Side-chain requirements of a minibinder for a Streptomyces Clp N-terminal domain protein

The surface covered by the binder was a largely hydrophobic stretch of helices and adjoining loops, bordered by charged side chains and exposed backbone. It belonged to a Clp protease N-terminal domain-containing protein from Streptomyces, and the binder was a 92-residue minibinder. All structures and binding outcomes described here were computed predictions, and none was measured in an assay.

Target sequence: MQEHLPFTLNGKRALEDAGEVPVQQRDSRIAPEHVLYGILDPEDEVIVRIFRHLGTEAEPLRAEVLADLARFYAA

Starting binder: MSGKYARIVKRLKKEAKKSLKKMRSKRFRKLLKELEDEMEKEVEEEEEEGEFILDILTIYAILASFGGKNGGRVSKEELFKAAEERKKKNLA

Predicted structure:
Amino acid sequence: MQEHLPFTLNGKRALEDAGEVPVQQRDSRIAPEHVLYGILDPEDEVIVRIFRHLGTEAEPLRAEVLADLARFYAA
Amino acid sequence: MSGKYARIVKRLKKEAKKSLKKMRSKRFRKLLKELEDEMEKEVEEEEEEGEFILDILTIYAILASFGGKNGGRVSKEELFKAAEERKKKNLA
Repeated sequence: MQEHLPFTLNGKRALEDAGEVPVQQRDSRIAPEHVLYGILDPEDEVIVRIFRHLGTEAEPLRAEVLADLARFYAA
Repeated sequence: MSGKYARIVKRLKKEAKKSLKKMRSKRFRKLLKELEDEMEKEVEEEEEEGEFILDILTIYAILASFGGKNGGRVSKEELFKAAEERKKKNLA
């Protein structure tokens, strides 16, 4: 069975990825930083272009977000 | 047409700011604020990127709506469900 969110494919991907951050372990909660991580797919041409328009490269920015989340999850 | 989306984006932008203020990094918060401002312009053009940007604002607005009750965090399933219902309402 097919479940359609009313979201675009990119929006759906971003939300799915926000729940699967590599350092999240078993935490099922999503915070604003998780969503930012999910948005920043460096293989998505649309995302890369949008952030370049803002003067930022998506790949290093996502690495910064991941590092912040890793620190948050570290003991 | 364009007036409809502009009002939706303006409302979502206001709601999303509450979620963005909870981000730990001032740098990330500033970047997302700039993205928010650019999103408002892009949506008025009804481009494909504008619809994705509207999705992003909707997600952050949903997070803000849970902030006072659940500590600003939600499960993935609750977020998906709320986002779907919110977008359906906005499009209707």

At the outset, the binder's second helix lay against target Leu36, Phe51, Leu61 and Val65. Its third helix covered target Phe7, Pro32, Val35 and Ile47, and its fourth met target Phe7, Leu15 and Ile30. Each step introduced three binder mutations into the template, meaning the best design up to that point, so explanations involving any single mutation are inferences.

Step 1. With L32Q+L35H+D55T, the binder was predicted to bind far more loosely than the starting template. No reliable pose emerged. The binder's leucines had covered target Leu36, Phe51 and Leu54, while its Asp55 had hydrogen-bonded to the side chain and backbone of target Thr8. Polar replacements probably suited the hydrophobic patch poorly, and threonine may not have reproduced the aspartate's bonds.

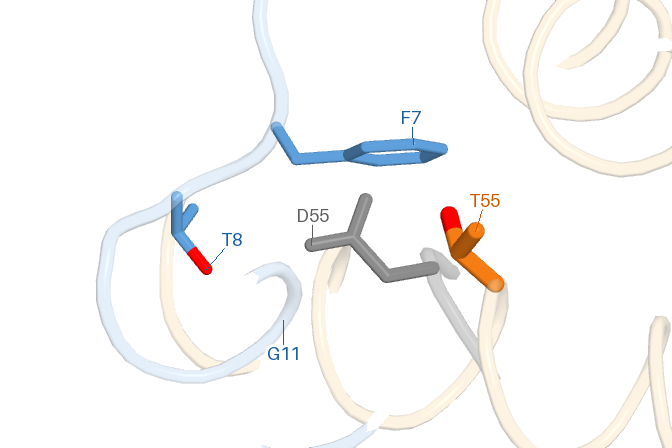
D55T near target Phe7, Thr8 and Gly11, with the old side chain gray, the new one orange and target residues blue. Throughout, dashed lines are the polar contacts of just the one model drawn; the description keeps to bonds found in a majority of the models.

Step 2. Swapped into the template, Y60S+L79A+F80Y impaired predicted binding. Binder Tyr60 had hydrogen-bonded to the target backbone at Pro32 and Leu36, whereas serine made no lasting contact. In the fourth helix, Ala79 lost target Leu15 and only grazed Ile30. Binder Tyr80 newly reached target Gln2 and Leu5, apparently without making up the loss.

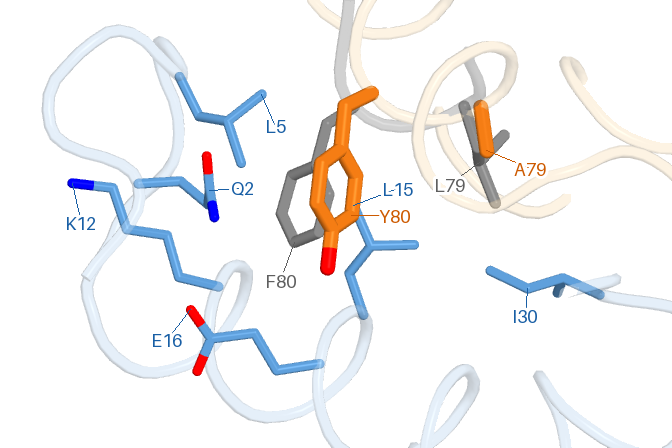
F80Y and L79A with target Gln2, Leu5, Leu15 and Ile30.

Step 3. Judged against the template, the M23H+L63W+F80R variant's predicted hold was far looser. It could not be placed with confidence. Binder Met23 and Leu63 had both rested on target Pro32, where tryptophan may have been too bulky, and arginine put a charge where binder Phe80 had covered target Leu15.

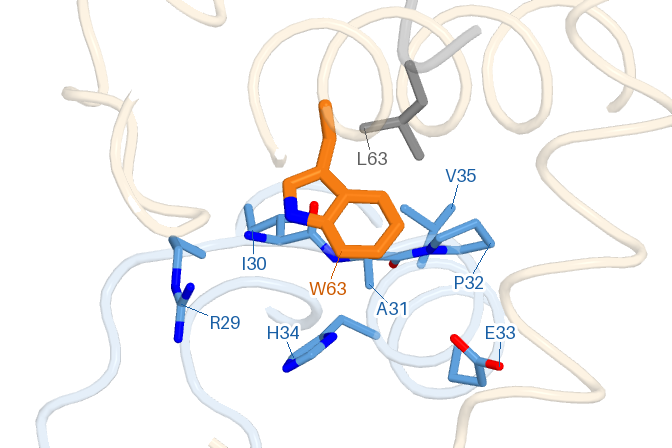
L63W laid onto the earlier design's pose, beside target Ile30, Pro32 and Val35.

Step 4. The binder carrying I59V+V74E+F80Y was predicted to bind much more loosely. Its position on the target was uncertain. Binder Ile59 had sat among target Phe7, Leu15 and Val35, a pocket that valine may have underfilled. Glutamate might also have disturbed the loop in which binder Val74 paired with the backbone of target Ile30.

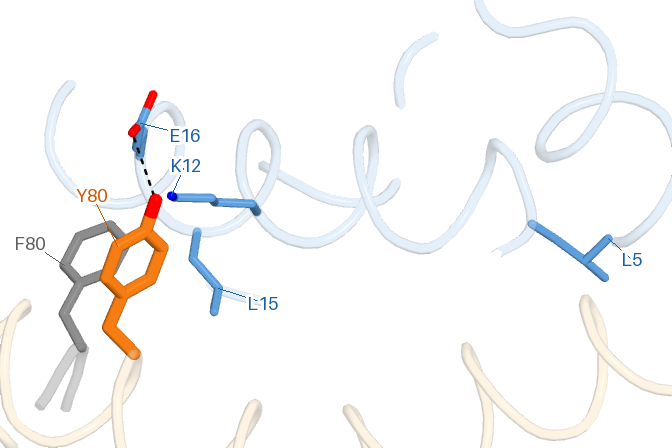
F80Y with target Leu5, Lys12, Leu15 and Glu16.

Step 5. Introduced into the template, K17E+I59L+V74P boosted predicted binding. Binder Leu59 kept the same hydrophobic partners, Pro74 retained the backbone bond to target Ile30, and position 17 stayed clear of the target. Binder Thr58 gained target Phe7, although a few contacts elsewhere lapsed. Leucine may have fitted better, or proline may have stiffened the loop while still accepting a hydrogen bond through its carbonyl. This variant became the template.

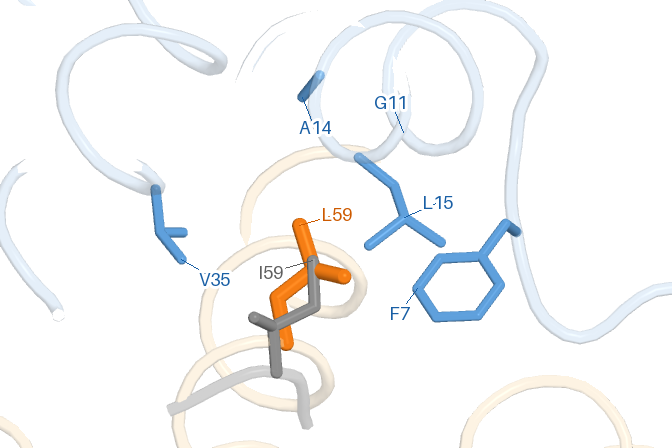
I59L among target Phe7, Gly11, Ala14, Leu15 and Val35.

Step 6. Compared with the new template, E34L+E46N+N90D gave a firmer predicted hold. None of the new side chains touched the target steadily, so their contacts did not explain the gain. Elsewhere, binder Arg24 acquired a salt bridge to target Glu33, and binder Leu35 shifted from target Leu54 to Phe51. These mutations were carried forward into the template.

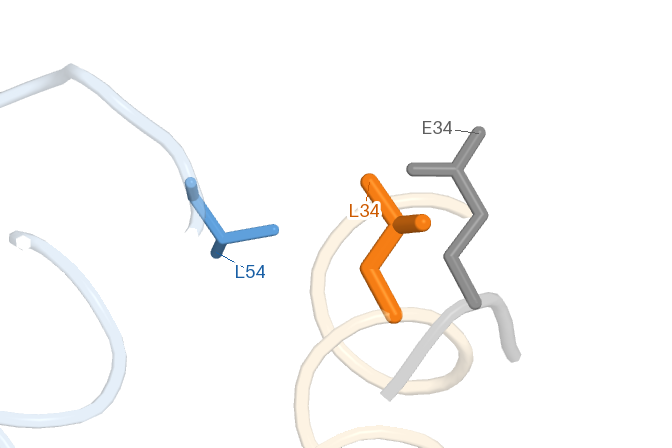
E34L near target Leu54.

Step 7. With F28L+E42I+F52P, the binder was predicted to bind more loosely. Binder Leu28 kept the partners of the phenylalanine, but Ile42 traded a salt bridge with target Arg49 for contact with Ile50. Binder Pro52 no longer reached target Gly11 or Ile47 as the aromatic ring had, and may also have altered the third helix.

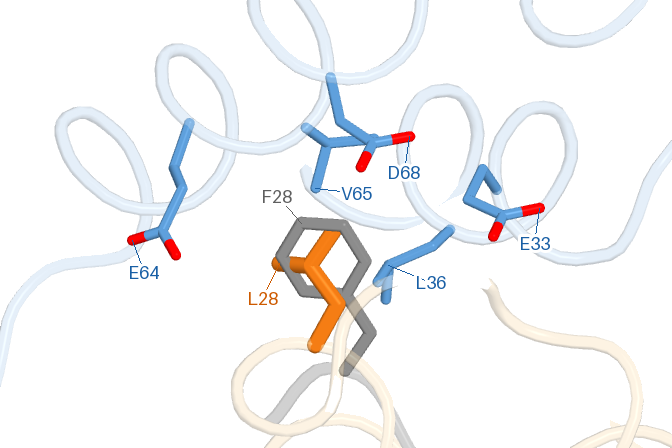
F28L with target Leu36, Glu64, Val65 and Asp68.

Step 8. Placed in the template, E51K+D55N+S75D weakened predicted binding. The contacts offered little explanation: binder Asn55 still hydrogen-bonded to target Thr8, position 51 remained marginal, and binder Asp75 rested against target Ser28. A neutral amide may have accepted hydrogen bonds less strongly than the carboxylate. Binder Arg73 also lost its bond to the backbone of target Arg29.

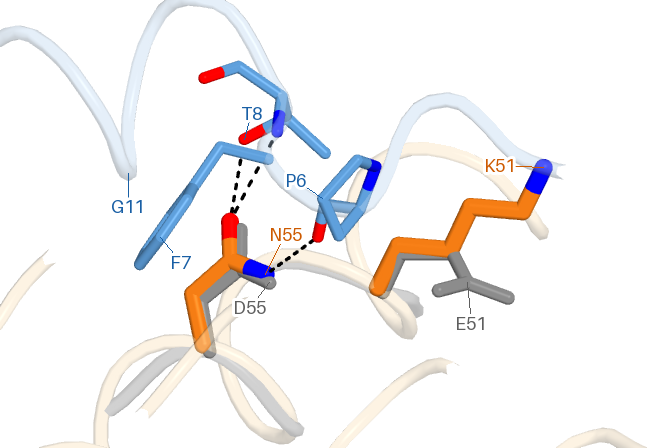
D55N and E51K beside target Pro6, Phe7, Thr8 and Gly11.

Step 9. Relative to the template, the E42L+D55K+R73L variant's computed hold was much looser. The binder adopted a different pose, with Lys55 paired to target Asp44 instead of Thr8. Salt bridges from binder Glu42 to target Arg49 and from binder Arg73 to target Asp27 disappeared. Together, the lost polar contacts had probably helped to orient the binder.

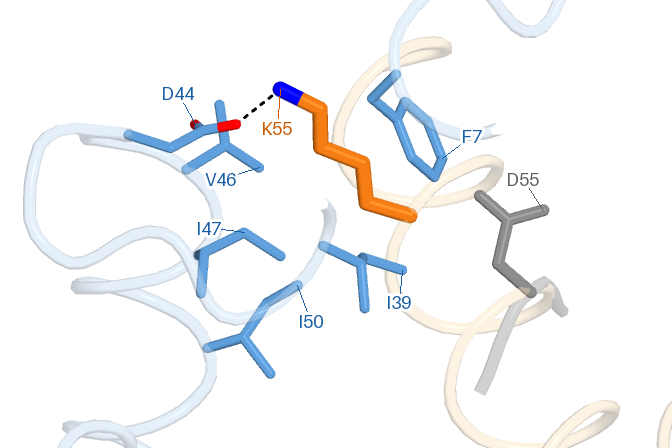
D55K with target Phe7, Asp44, Val46 and Ile47, the old binder laid onto the new pose.

Step 10. The R24V+R27K+L31F binder was expected to bind more loosely than the template. Its Lys27 preserved the salt bridge to target Glu64, and its Phe31 still met target Leu40, Phe51 and Leu61. The likelier cost lay in the binder's loop, where Val24 could not replace arginine's salt bridges to target Glu33 and Asp68 or its contact with Phe72.

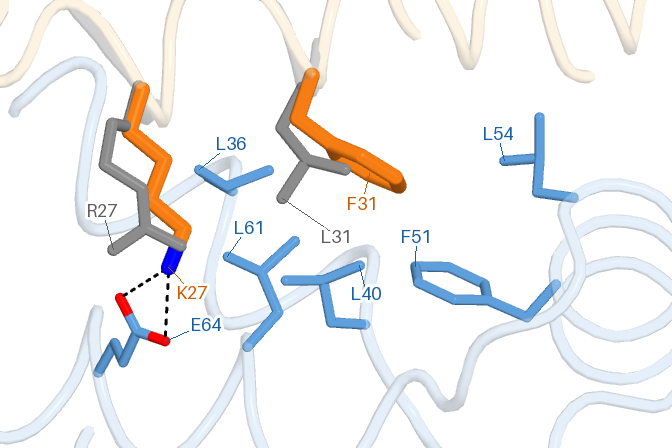
L31F and R27K with target Leu40, Phe51, Leu61 and Glu64.

Step 11. Swapped into the template, F28L+I56F+R73K impaired modelled binding. Binder Phe56 extended its contacts from target Ile39 to Ala14 and Ile47, but binder Leu28 lost target Leu36. Lysine at 73, lacking arginine's broad guanidinium group, made neither the salt bridge to target Asp27 nor the bond to the Arg29 backbone.

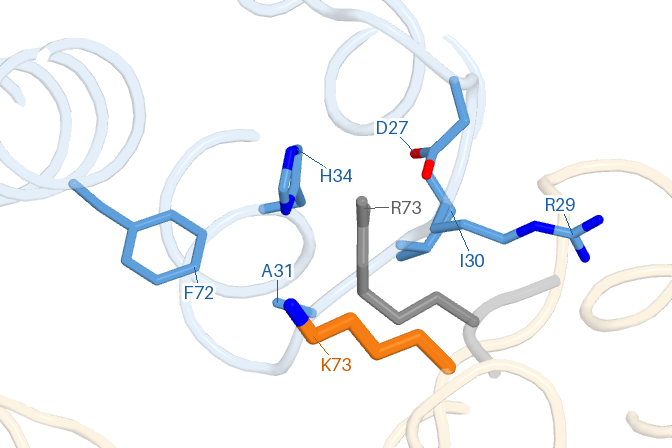
R73K beside target Asp27, Arg29, Ile30 and Ala31.

Step 12. Set against the template, S19A+R24Q+Y60W had a far looser predicted hold. Binder position 19 had been peripheral, but Gln24 gave up the acidic target pair Glu33 and Asp68. Binder Trp60 touched more of the hydrophobic surface and still bonded to the backbone of target Pro32, though no longer to Leu36. Wider packing apparently did not offset the polar losses.

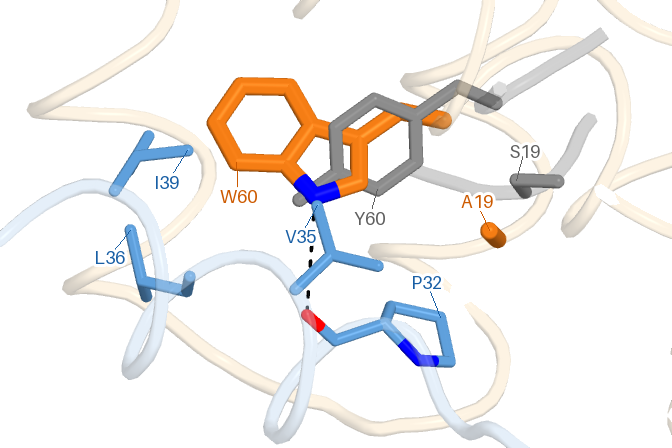
Y60W and S19A with target Pro32, Val35, Leu36 and Ile39.

Step 13. With L31V+L35Q+E49I, predicted binding was much looser. The shorter binder Val31 lost target Leu40, and binder Gln35 set a polar amide against target Phe51 and Leu54, while position 49 only skimmed the surface. The second helix probably matched its hydrophobic patch less well, and its Glu42 also lost the salt bridge to target Arg49.

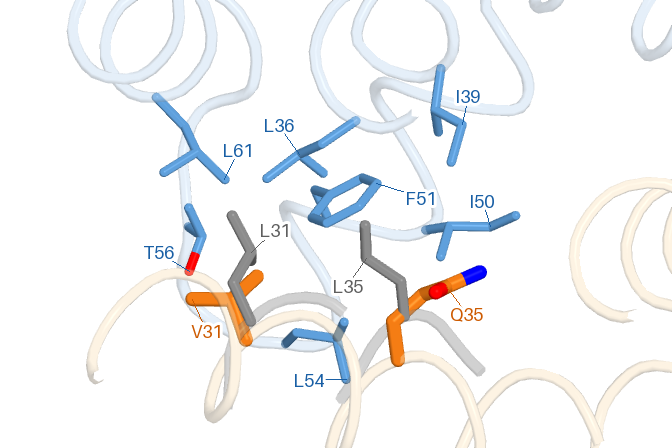
L31V and L35Q with target Leu36, Phe51, Leu54 and Leu61.

Step 14. Introduced into the template, L35M+D55T+L79A severely impaired predicted binding. As in step 1, which shared D55T, no dependable pose was found. Threonine, neutral and branched near the backbone, may have fitted poorly beside target Thr8. However, alanine also removed the side chain that had covered target Leu15 and Ile30, and the effect of methionine near target Phe51 could not be separated.

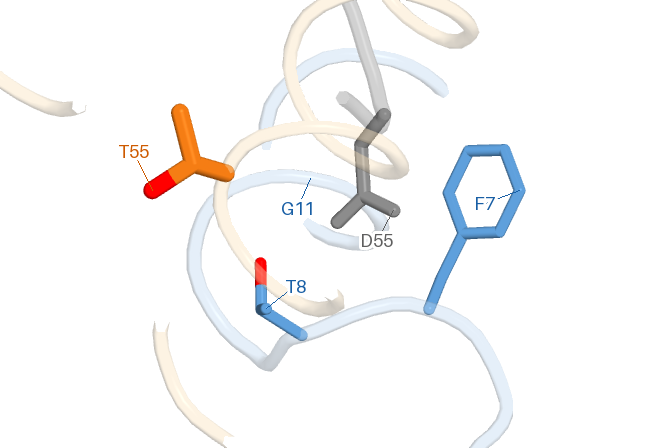
D55T laid onto the earlier design's pose, beside target Phe7, Thr8 and Gly11.

Step 15. Judged against the template, the R24I+L31V+L79G variant's modelled hold was far looser. Binder Ile24 touched target Glu33 without pairing with its charge, binder Val31 again fell short of target Leu40, and binder Gly79 left target Leu15 and Ile30 altogether. Glycine may additionally have destabilised the fourth helix.

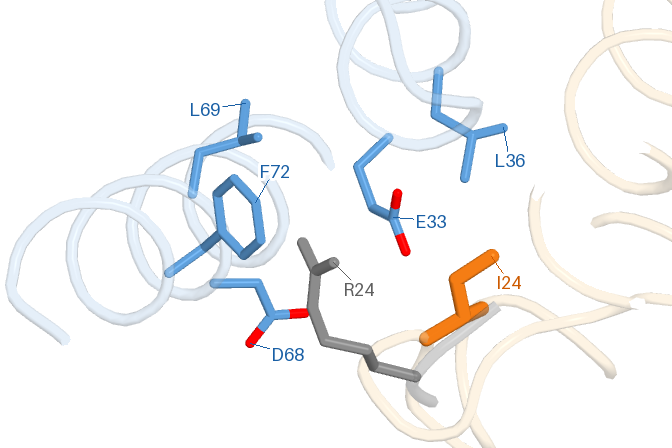
R24I with target Glu33, Leu36, Asp68 and Phe72.

Step 16. The binder bearing F52N+Y60K+L63V was predicted to bind far more loosely. Its Asn52 formed hydrogen bonds to target Thr8 and Asp44 but left Val46 and Ile47. Binder Lys60 lost the tyrosine's bonds to the target backbone, and Val63 exchanged target Ile30 for Val35. The new polar contacts seemed a poor substitute for the third helix's aromatic rings.

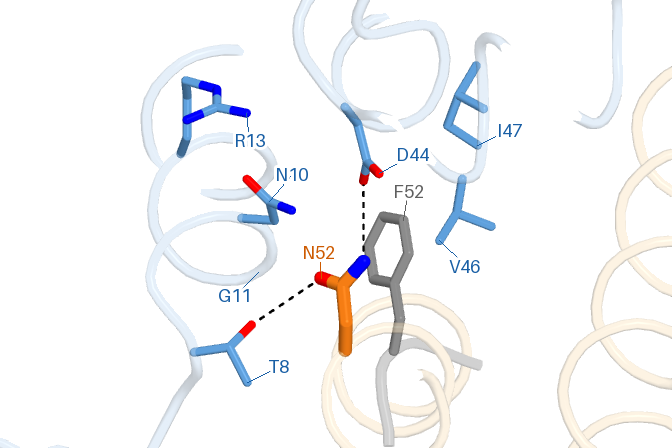
F52N among target Thr8, Asn10, Asp44, Val46 and Ile47.

Step 17. Placed in the template, L59K+Y60F+P74R sharply reduced predicted binding. Binder Lys59 paired with target Asp44, away from Phe7 and Leu15, plausibly because that hydrophobic pocket disfavored a charge. Binder Phe60, lacking the hydroxyl, made no persistent contact. The backbone bond from position 74 to target Ile30 survived.

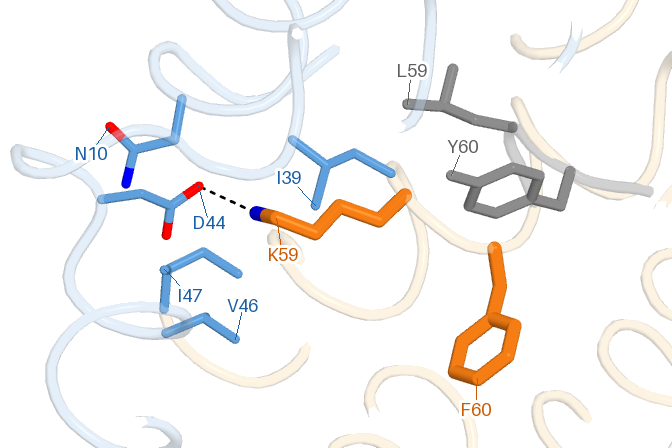
L59K and Y60F with target Ile39, Asp44 and Ile47, the old binder laid onto the new pose.

Step 18. Compared with the template, F28E+R73K+E84D gave a looser predicted hold. Binder Glu28 brought a negative charge close to target Glu33 and Asp68, probably repelling them, and binder Arg24 lost its salt bridges to both. Binder Lys73 again missed target Asp27, while the shorter Asp84 only brushed target Phe7.

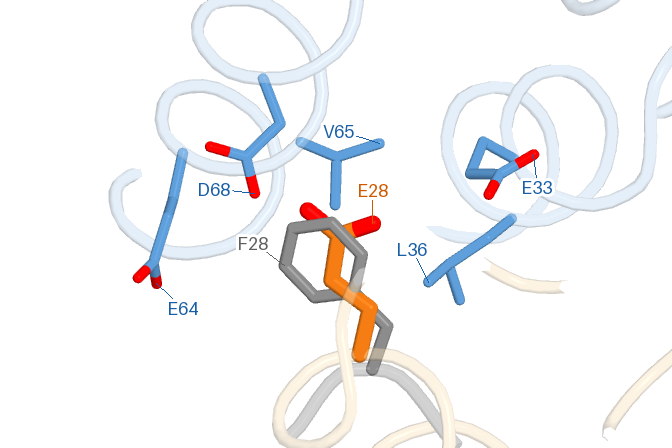
F28E with target Glu33, Leu36, Val65 and Asp68.

Step 19. Swapped into the template, F28R+D55F+E84W greatly impaired predicted binding. The pose was too uncertain to assign contacts. Phenylalanine at 55 could not have supplied the side-chain hydrogen bonds to target Thr8. Arginine may have been ill suited to target Leu36 and Val65, and tryptophan may have crowded the region around target Phe7.

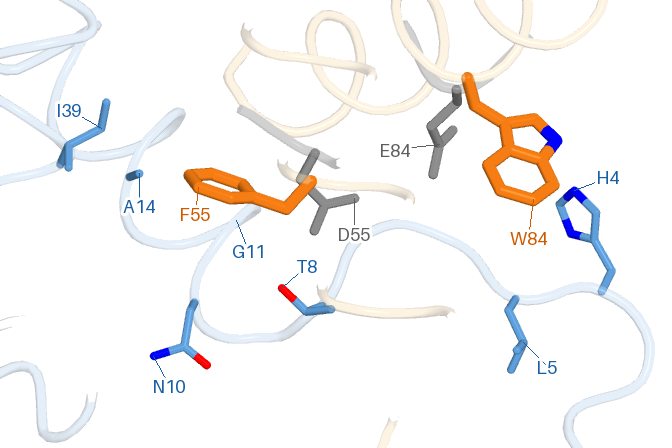
D55F and E84W laid onto the earlier design's pose, near target His4, Leu5, Thr8 and Gly11.

The best design was therefore the template from step 6, combining K17E+I59L+V74P with E34L+E46N+N90D. Its predicted binding was far better than that of the starting binder, and its interface was modelled with confidence.

Final binder: MSGKYARIVKRLKKEAEKSLKKMRSKRFRKLLKLLEDEMEKEVEENEEEGEFILDILTLYAILASFGGKNGGRPSKEELFKAAEERKKKDLA

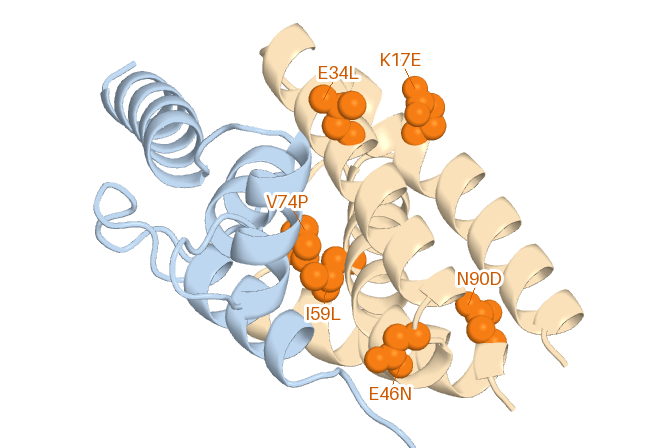
The whole final complex, with the target pale blue, the binder pale orange and side chains that differ from the start as orange spheres.

Although no mutation was tested alone, the predictions favored a hydrophobic interface positioned by specific polar contacts. On the binder's third helix, they favored Asp55 for hydrogen bonding to target Thr8 and Tyr60 for reaching the target backbone at Pro32 and Leu36. Around these, they favored binder Phe52 against target Val46 and Ile47, binder Leu63 against target Pro32, and binder Leu59, Leu79 and Phe80 over the patch formed by target Phe7, Leu15 and Ile30. On the second helix, Phe28, Leu31 and Leu35 supplied nonpolar cover for target Leu36, Leu40, Phe51 and Leu61.

In the binder's loops, the predictions favored Arg24 facing target Glu33 and Asp68 and Arg73 facing target Asp27, and they accommodated Pro74 in the backbone pairing with target Ile30. They disfavored combinations that shortened the hydrophobic side chains, put polar or charged groups in their place, removed either arginine, or replaced binder Asp55 or Tyr60, even with a close chemical relative.